Mutating a nanobody against a Paenibacillus LpdD-like protein

The target is an LpdD-like chaperone-like domain-containing protein from Paenibacillus.

Target sequence: MNPEEIELTAMPVGCDLLLVISGGVRHIGAASTAYLNGERVEVQTSAVPHHKEHTISEDICIRVAEALNRTVTVVMGIHYDDLTKEGIKEVVEIVNNKVIQYLAQQM

Starting nanobody, numbered sequentially along the chain: QWQLVESGGGLVQAGGSLRLSCTASGFTFSINFRGWYRQTAGNEREWVAFIYKDGSAGYADSVKGRFTISRDNAKNTVYLQMNSLKPEDTAVYYCAARLTSRGGRDPYWGQGTPVTVSS

Co-folded model of the target and the binder:
């Protein structure tokens, strides 16, 4: 898996944030929006049927909203056909690394 | 009053280990902790490690595999276990928190704990 095939694009929306994470066969599988309500994170997700990206988009969205205390929308446009379990783990790891590098710039 | 207190720094030989602690009082750390940072003389503070509320963690490439961050919510404390220390790790280590409203920019810093790694 080539890490450069996975891209994270960030767009400020006032004091809030849109992240687009794309790679592989690029088509949108999920979008999640999260924000802090006191100490709780509230999240809602729209998912395209038969796509599993919503799990990853929710996790990322919650983490970024918690870290930055902003409303965050994460759009997942990343898909790879026929990945092994090891391949899925590698994609998740690359995505998580790109998110944490983005957060490091913001913190 | 709100306080952040770092502790656990000191002088250690290369290859050694230290465990840093950061304890918050007057505010909840679980959603307000922003990370561990370090600073060498004449340089900007650099990010070292972060732990999410769900317990997962991220690390700067320079420390990955050697440093481990963990949290004890009951003690309102975050730890940084530093193993296989190198002279390049010599710095003042800071923890940072967010205390302000949504979108707040400026972190609240502790006083820092110096770490010296001798060759």
């Amino acid at each position: 898996m080539n890490p450069e095939e996975i891209e994270l694009t960030a767009m400020p929306v006032g004091c809030d944030l849109l992240l687009v994470i794309s790679g592989g066969v690029r088509h949108i599988g999920a979008a999640s929006t999260a924000y802090l309500n006191g100490e709780r994170v509230e999240v809602q997700t729209s998912a395209v049927p038969h796509h599993k990206e919503h799990t990853i988009s929710e996790d990322i969205c919650i983490r970024v909203a918690e870290a930055l205390n902003r409303t965050v929308t994460v759009v997942m446009g990343i898909h790879y056909d026929d990945l092994t379990k090891e391949g899925i783990k590698e994609v998740v790891e690359i995505v998580n690394n790109k998110v944490i590098q983005y957060l490091a710039q913001q913190m | 009053q709100w306080q952040l207190v770092e502790s656990g720094g000191g002088l250690v030989q290369a290859g050694g280990s230290l465990r840093l602690s950061c304890t918050a009082s007057g505010f909840t750390f679980s959603i307000n902790f922003r990370g561990w940072y370090r600073q060498t003389a004449g340089n900007e503070r650099e990010w070292v490690a972060f732990i999410y509320k769900d317990g997962s963690a991220g690390y700067a490439d320079s420390v990955k595999g050697r440093f481990t961050i963990s949290r004890d919510n009951a003690k309102n404390t975050v730890y940084l276990q530093m193993n296989s220390l190198k002279p390049e790790d010599t710095a003042v280590y800071y923890c940072a928190a967010r205390l302000t409203s949504r979108g707040g920019r400026d972190p609240y810093w502790g006083q820092g704990t110096p770490v010296t790694v001798s060759s």

Every structure and binding effect described here is computed rather than measured.

Step 1. Phe33→Asn/Ser56→Gln/Arg98→Met. In the nanobody, Phe33 has no steady partner, Ser56 hydrogen-bonds to target Arg63, and Arg98 bonds to the backbone of target Glu66 and Ala67. Predicted affinity increases greatly, and this becomes the baseline. Met98 lies against target Ala67, Leu68 and Met107, Asn33 grazes Ala67, and Gln56 rests on Arg63. Binder Tyr59 gains a backbone hydrogen bond to target Asn97, while Arg102 loses its salt bridge to target Asp16. Methionine probably suits that nonpolar patch better than arginine, though its contribution is not isolated.

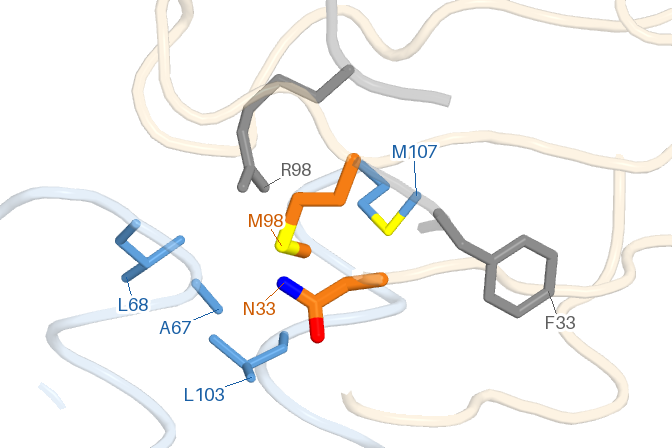
Arg98→Met and Phe33→Asn near target Ala67, Leu68 and Met107, with the old binder overlaid on the new pose (old side chains gray, new orange, target blue). Dashes in these pictures mark polar contacts in a single prediction; the discussion ignores those that don't recur across predictions.

Step 2. Phe50→Val/Gln56→Trp/Arg105→Leu. Phe50 contacts target Ile100 and Met107, Gln56 meets target Arg63, and Arg105 sits near the like-charged target Arg70. The variant scores far below the baseline. Trp56 spreads onto target Asn96 and Ile100, but Val50 keeps only Ile100 and Leu105 makes little contact. Losing the ring at 50 may outweigh any relief of charge repulsion.

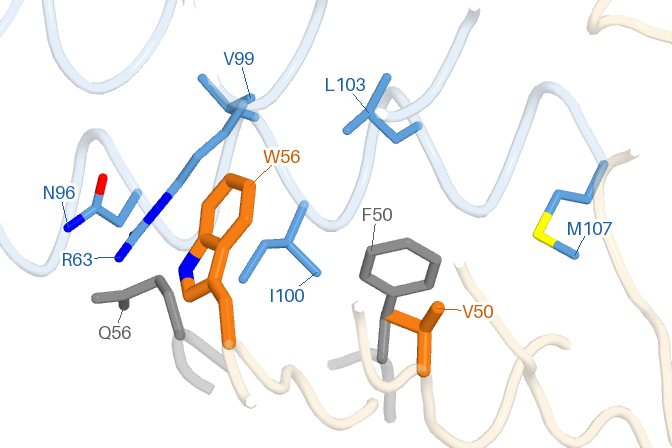
Gln56→Trp and Phe50→Val beside target Arg63, Asn96, Ile100 and Met107.

Step 3. Tyr52→Leu/Gln56→Asn/Arg105→Ile. Tyr52 lies among target Arg63, Ile100 and Leu103, Gln56 touches Arg63, and Arg105 still neighbors target Arg70. The mutations are predicted to boost binding and are carried into a new baseline. Leu52 and Asn56 keep the same partners with less bulk, and Ile105 settles against target Leu68 and Gln106. Binder Phe50, Thr100 and Trp109 gain contacts too. Trading repulsion for nonpolar packing plausibly helps, as may a better fit at 52.

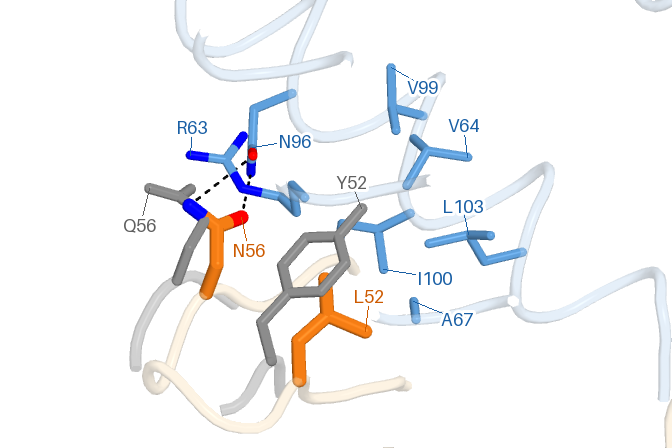
Tyr52→Leu and Gln56→Asn with target Arg63, Ile100 and Leu103.

Step 4. Asn56→Leu/Met98→Phe/Thr100→Met. Asn56 meets target Arg63, Met98 now contacts target Gln106 and Met107, and Thr100 hydrogen-bonds to the backbone of target Ala67. Predicted affinity decreases. Leu56 and Met100 find extra partners, but the Ala67 bond disappears, Phe98 keeps only Met107, and binder Tyr37 loses its packing. The new contacts apparently cannot replace the old ones.

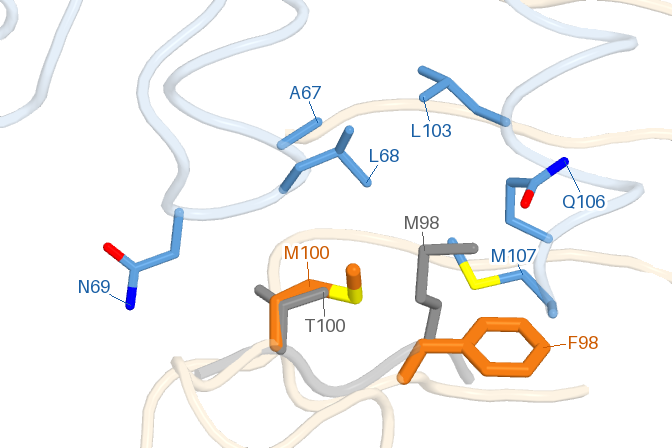
Thr100→Met and Met98→Phe near target Ala67, Leu68, Gln106 and Met107.

Step 5. Asn56→Gly/Gly58→Ile/Gly104→Ile. Asn56 leans on target Arg63, Gly58 skims target Asn97 and Ile100, and Gly104 grazes target Arg70. The set is predicted to destabilize the complex strongly. Ile58 contacts target Asn97, Ile100 and Gln101, while Gly56 and Ile104 offer little. Binder Tyr59 loses its backbone bond, suggesting that a side chain at 58 holds this strand away from the target helix.

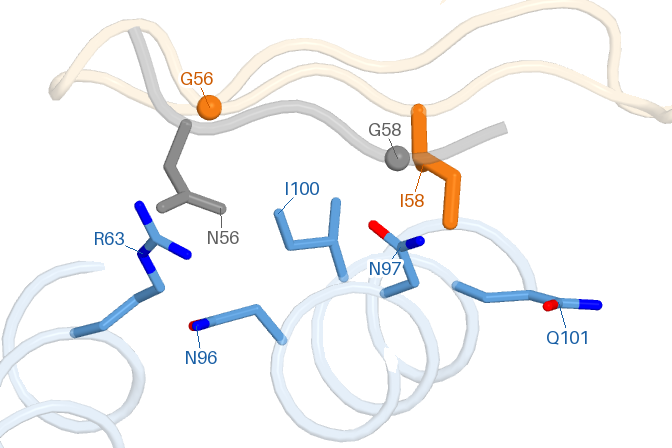
Gly58→Ile and Asn56→Gly beside target Arg63, Asn97, Ile100 and Gln101.

Step 6. Asp54→Thr/Asn56→Tyr/Ser101→Phe. Asp54 forms a salt bridge with target Arg63, which Asn56 also touches, and Ser101 brushes target Asn69 and Arg70. Predicted affinity decreases sharply. The pose shifts, with Tyr56 against target Arg63 and Ile100 and the other new side chains hardly engaged. The broken salt bridge is a likely cost, along with binder Tyr37 losing its hold on target Ala104.

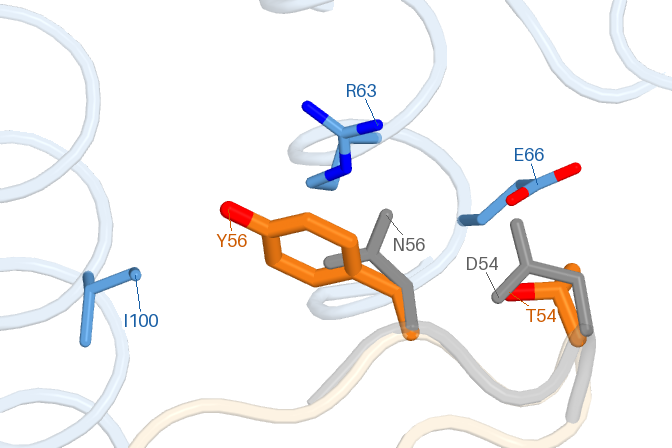
Asn56→Tyr and Asp54→Thr near target Arg63, Glu66 and Ile100, with the old binder overlaid on the new pose.

Step 7. Asn33→Val/Thr100→Met/Arg102→Tyr. Asn33 and Thr100 both hydrogen-bond to the backbone of target Ala67, and Arg102 just reaches target Cys15. This scores below the baseline. Val33 and Met100 preserve the packing, and Tyr102 stays peripheral. Neither nonpolar side chain can donate a hydrogen bond to Ala67, which probably matters, and binder Lys53 also loses its salt bridge to target Glu66.

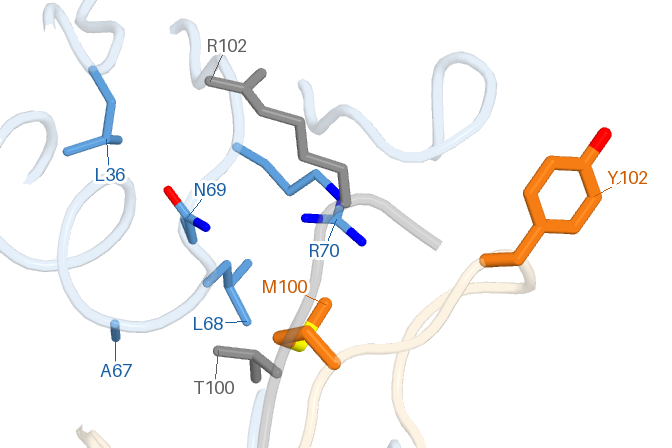
Thr100→Met and Arg102→Tyr with target Ala67, Leu68, Asn69 and Arg70.

Step 8. Leu52→Phe/Met98→Arg/Ile105→Arg. Leu52 sits among target Arg63, Ile100 and Leu103, while Met98 and Ile105 together cover target Leu68, Gln106 and Met107. The mutations are predicted to diminish binding greatly. Phe52 adds target Ala67, but Arg98 touches only Ala67 and Arg105 has no steady partner. Charged side chains seem poorly matched to this largely nonpolar patch.

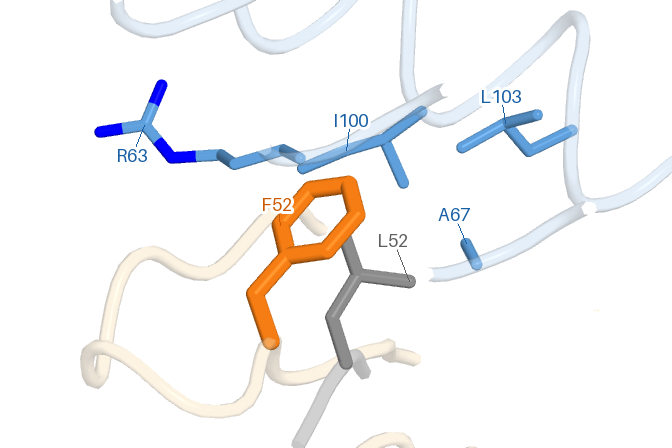
Leu52→Phe among target Arg63, Ala67, Ile100 and Leu103.

Step 9. Lys53→Ile/Ser101→Asp/Arg102→Phe. Lys53 pairs with target Glu66, whereas Ser101 and Arg102 only graze target loops. The result scores far below the baseline. Ile53 has no steady contact, Asp101 pairs with target Arg63, and Phe102 reaches target Val99, Ile100 and Leu103. These new partners imply a repositioned CDR3, which may add to the cost of the lost Glu66 bridge.

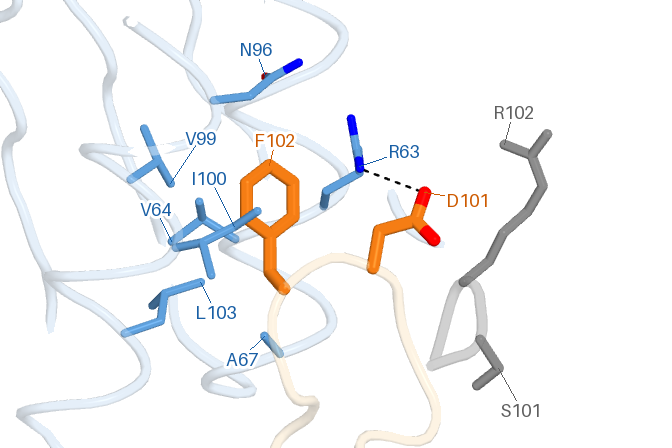
Arg102→Phe and Ser101→Asp near target Arg63, Val99, Ile100 and Leu103, with the old binder overlaid on the new pose.

Step 10. Ala57→Asn/Gly58→Arg/Tyr59→Asn. The backbones of Ala57 and Tyr59 hydrogen-bond to target Asn96 and Asn97, with Gly58 lightly touching between them. A large decrease in affinity is predicted. Arg58 lies on target Asn97 and Ile100, but both bonds vanish. Again, bulk at 58 may prevent the main chain from approaching closely.

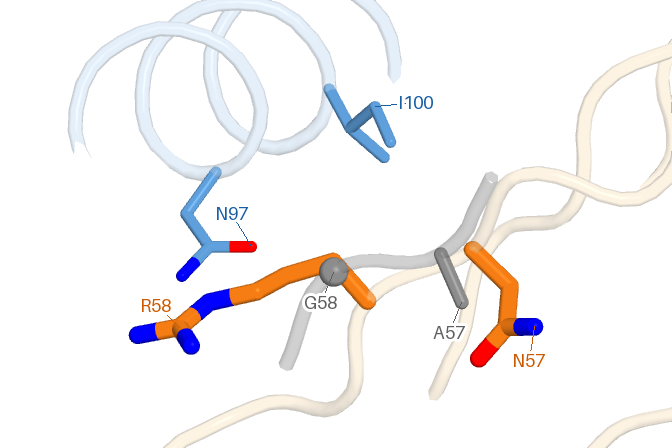
Gly58→Arg and Ala57→Asn beside target Asn97 and Ile100.

Step 11. Asn33→Ala/Met98→Lys/Arg102→Pro. Asn33 bonds to target Ala67, Met98 contacts target Gln106 and Met107, and Arg102 brushes target Cys15. The complex is predicted to be strongly destabilized. Ala33 and Pro102 lack steady partners, Lys98 retains only Met107, and binder Lys53 loses its salt bridge. The missing polar bonds and a charge at 98 could both contribute.

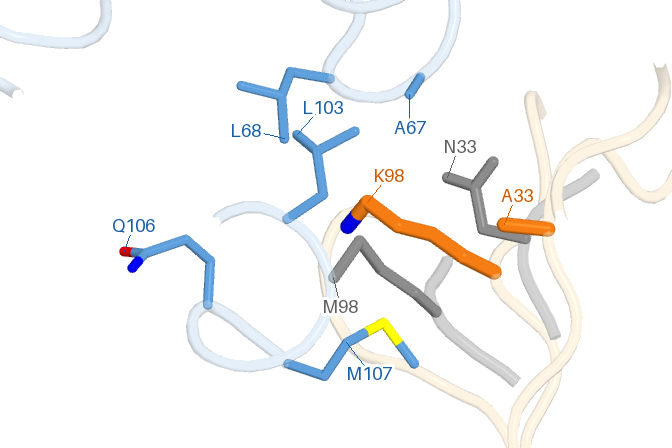
Met98→Lys and Asn33→Ala with target Ala67, Gln106 and Met107.

Step 12. Asn33→Leu/Phe50→Trp/Pro107→Leu. Asn33 holds target Ala67, Phe50 covers target Ile100 and Ala104, and Pro107 rests on target Met107. The variant scores far below the baseline. It cannot be placed reliably on the target, so contacts offer no explanation.

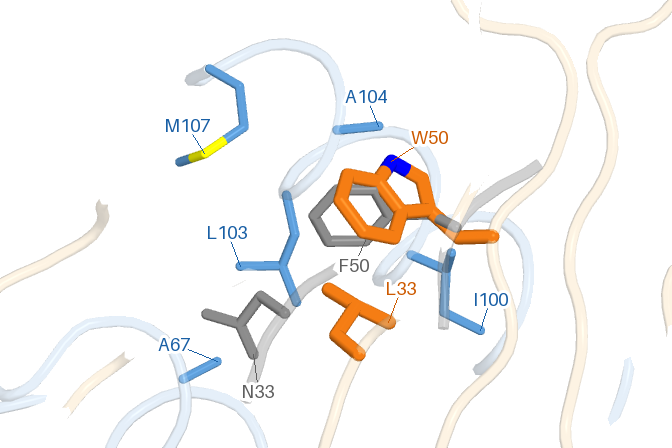
Phe50→Trp and Asn33→Leu with target Ala67, Ile100 and Ala104.

Step 13. Ala57→Ser/Tyr59→His/Gly104→Asn. Ala57 and Tyr59 make backbone bonds to target Asn96 and Asn97, and Gly104 skims target Arg70. Predicted affinity is essentially unchanged, and the baseline stays. All three contacts persist, although binder Lys53 loses its salt bridge. Positions 57 and 59 probably tolerate these mutations because they bond through the main chain and Gly58 remains.

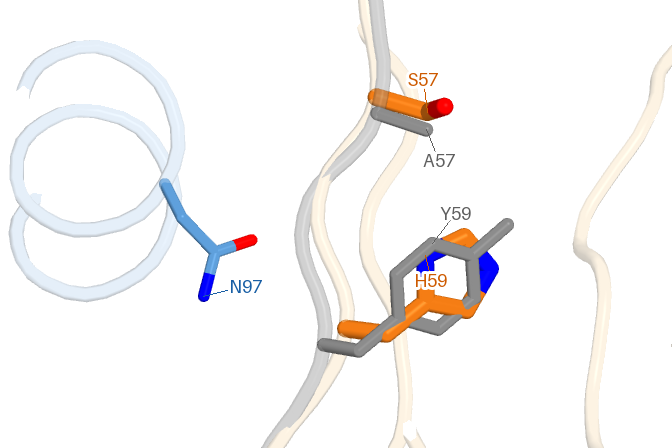
Ala57→Ser and Tyr59→His beside target Asn97.

Step 14. Phe50→Tyr/Thr100→Leu/Gly104→Gln. Phe50 contacts target Ile100 and Ala104, Thr100 engages target Ala67 and Leu68, and Gly104 grazes target Arg70. This combination is predicted to diminish binding sharply. Tyr50 adds target Leu103 and Met107, but Leu100 makes only glancing contact and Gln104 has no steady partner. Losing threonine's hydrogen bond and placing a hydroxyl among nonpolar residues are both plausible penalties.

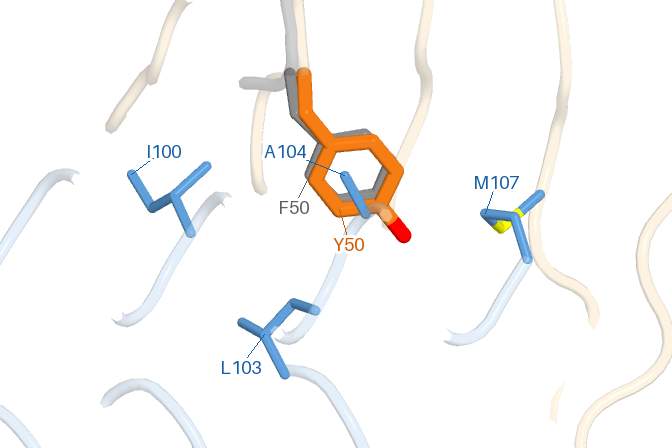
Phe50→Tyr among target Ile100, Leu103, Ala104 and Met107.

Step 15. Leu52→Tyr/Gly58→Arg/Arg102→Leu. Leu52 nestles against target Arg63, Ile100 and Leu103, while Gly58 and Arg102 touch the target only lightly. Predicted affinity decreases greatly. No dependable pose emerges, so crowding at 58 is only a guess based on earlier steps.

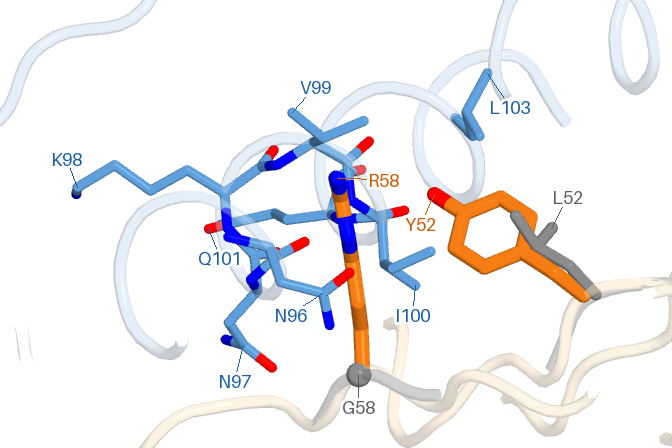
Leu52→Tyr and Gly58→Arg near target Asn97, Ile100 and Leu103, with the variant overlaid on the earlier design's pose.

Step 16. Phe50→Tyr/Gly58→Thr/Ile105→Gln. Phe50 covers target Ile100 and Ala104, Gly58 skims target Asn97 and Ile100, and Ile105 meets target Leu68 and Gln106. The design scores far below the baseline. All three positions add contacts, including hydrogen bonds from Gln105 to the backbone of target Leu103 and Gln106. Yet binder Tyr59 loses its backbone bond again, suggesting that even threonine is too large at 58.

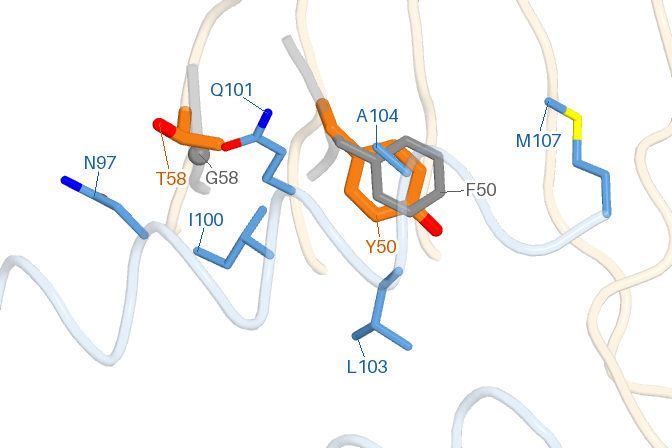
Phe50→Tyr and Gly58→Thr with target Asn97, Ile100, Gln101 and Ala104.

Step 17. Leu52→Tyr/Ser101→Thr/Ile105→Arg. Leu52 contacts target Arg63, Ile100 and Leu103, Ser101 brushes target Asn69 and Arg70, and Ile105 lies on target Leu68 and Gln106. The mutations are predicted to destabilize the complex. Tyr52 adds target Ala67, but Thr101 disengages and Arg105 merely grazes Gln106. This largely reverses step 3, supporting a preference for Leu52, Ile105 or both.

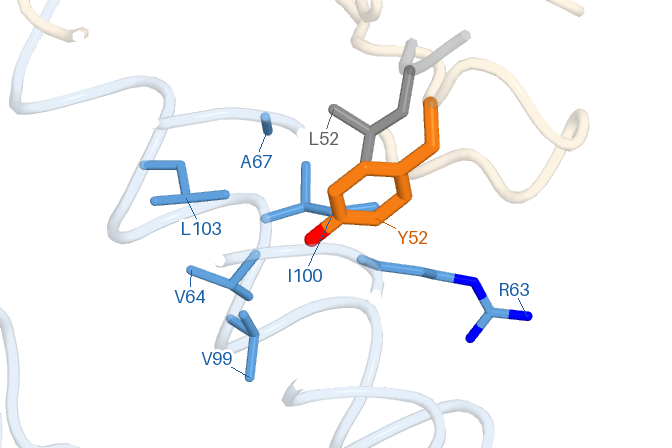
Leu52→Tyr among target Arg63, Ala67, Ile100 and Leu103.

Step 18. Asn33→Leu/Asn56→Glu/Gly58→Trp. Asn33 bonds to target Ala67, Asn56 rests on target Arg63, and Gly58 lies close to target Asn97 and Ile100. Predicted affinity decreases steeply. Glu56 gains a salt bridge to Arg63, but Leu33 gives up the hydrogen bond. Trp58 meets target Arg63 and Ile100 as binder Leu52 and Phe50 respectively lose them, so the indole probably displaces existing packing.

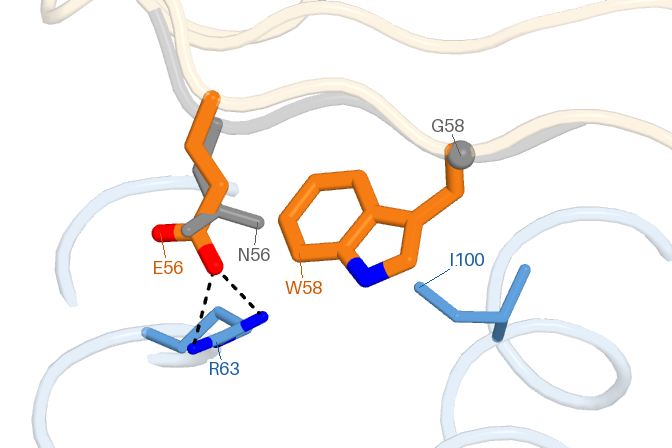
Asn56→Glu and Gly58→Trp near target Arg63 and Ile100, with the old binder overlaid on the new pose.

The best design is the baseline from step 3, which carries Phe33→Asn/Tyr52→Leu/Ser56→Asn/Arg98→Met/Arg105→Ile. Its interface is confidently modelled, and its predicted affinity is far above that of the starting nanobody.

Final sequence: QWQLVESGGGLVQAGGSLRLSCTASGFTFSINNRGWYRQTAGNEREWVAFILKDGNAGYADSVKGRFTISRDNAKNTVYLQMNSLKPEDTAVYYCAAMLTSRGGIDPYWGQGTPVTVSS

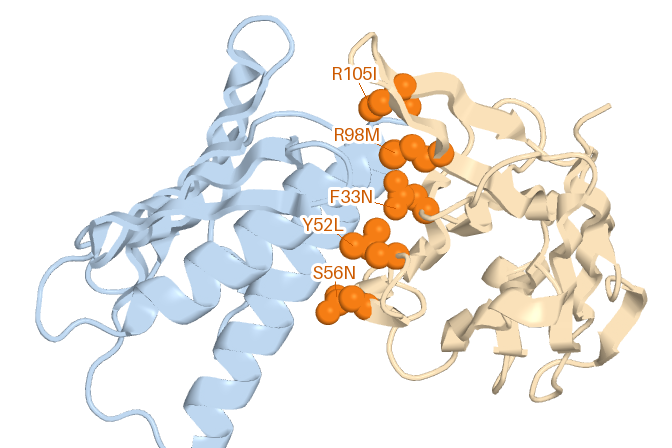
The final complex, with the target pale blue, the binder pale orange and side chains that differ from the start as orange spheres.

The predictions favor a binder that covers target Leu68, Ile100, Leu103, Ala104 and Met107 with nonpolar side chains: phenylalanine at 50, leucine at 52, methionine at 98 and isoleucine at 105. Binder Tyr37, Trp47, Pro107 and Trp109 complete that surface. Around it, they favor small hydrogen-bond donors, Asn33 and Thr100, for the backbone of target Ala67, and an acidic Asp54 with a compact Asn56 beside target Arg63. Binder Lys53 pairs with target Glu66, though one variant loses that bridge at no evident cost. Glycine at 58 appears to let the neighboring backbone reach target Asn96 and Asn97.

The predictions disfavor larger residues at 58, positive charge at 98 or 105, and nonpolar replacements at 33 or 100. Because the mutations always come in groups, each preference is an inference. Across the steps, extra contacts from bulkier side chains do not make up for disturbing the hydrogen bonds and packing already in place.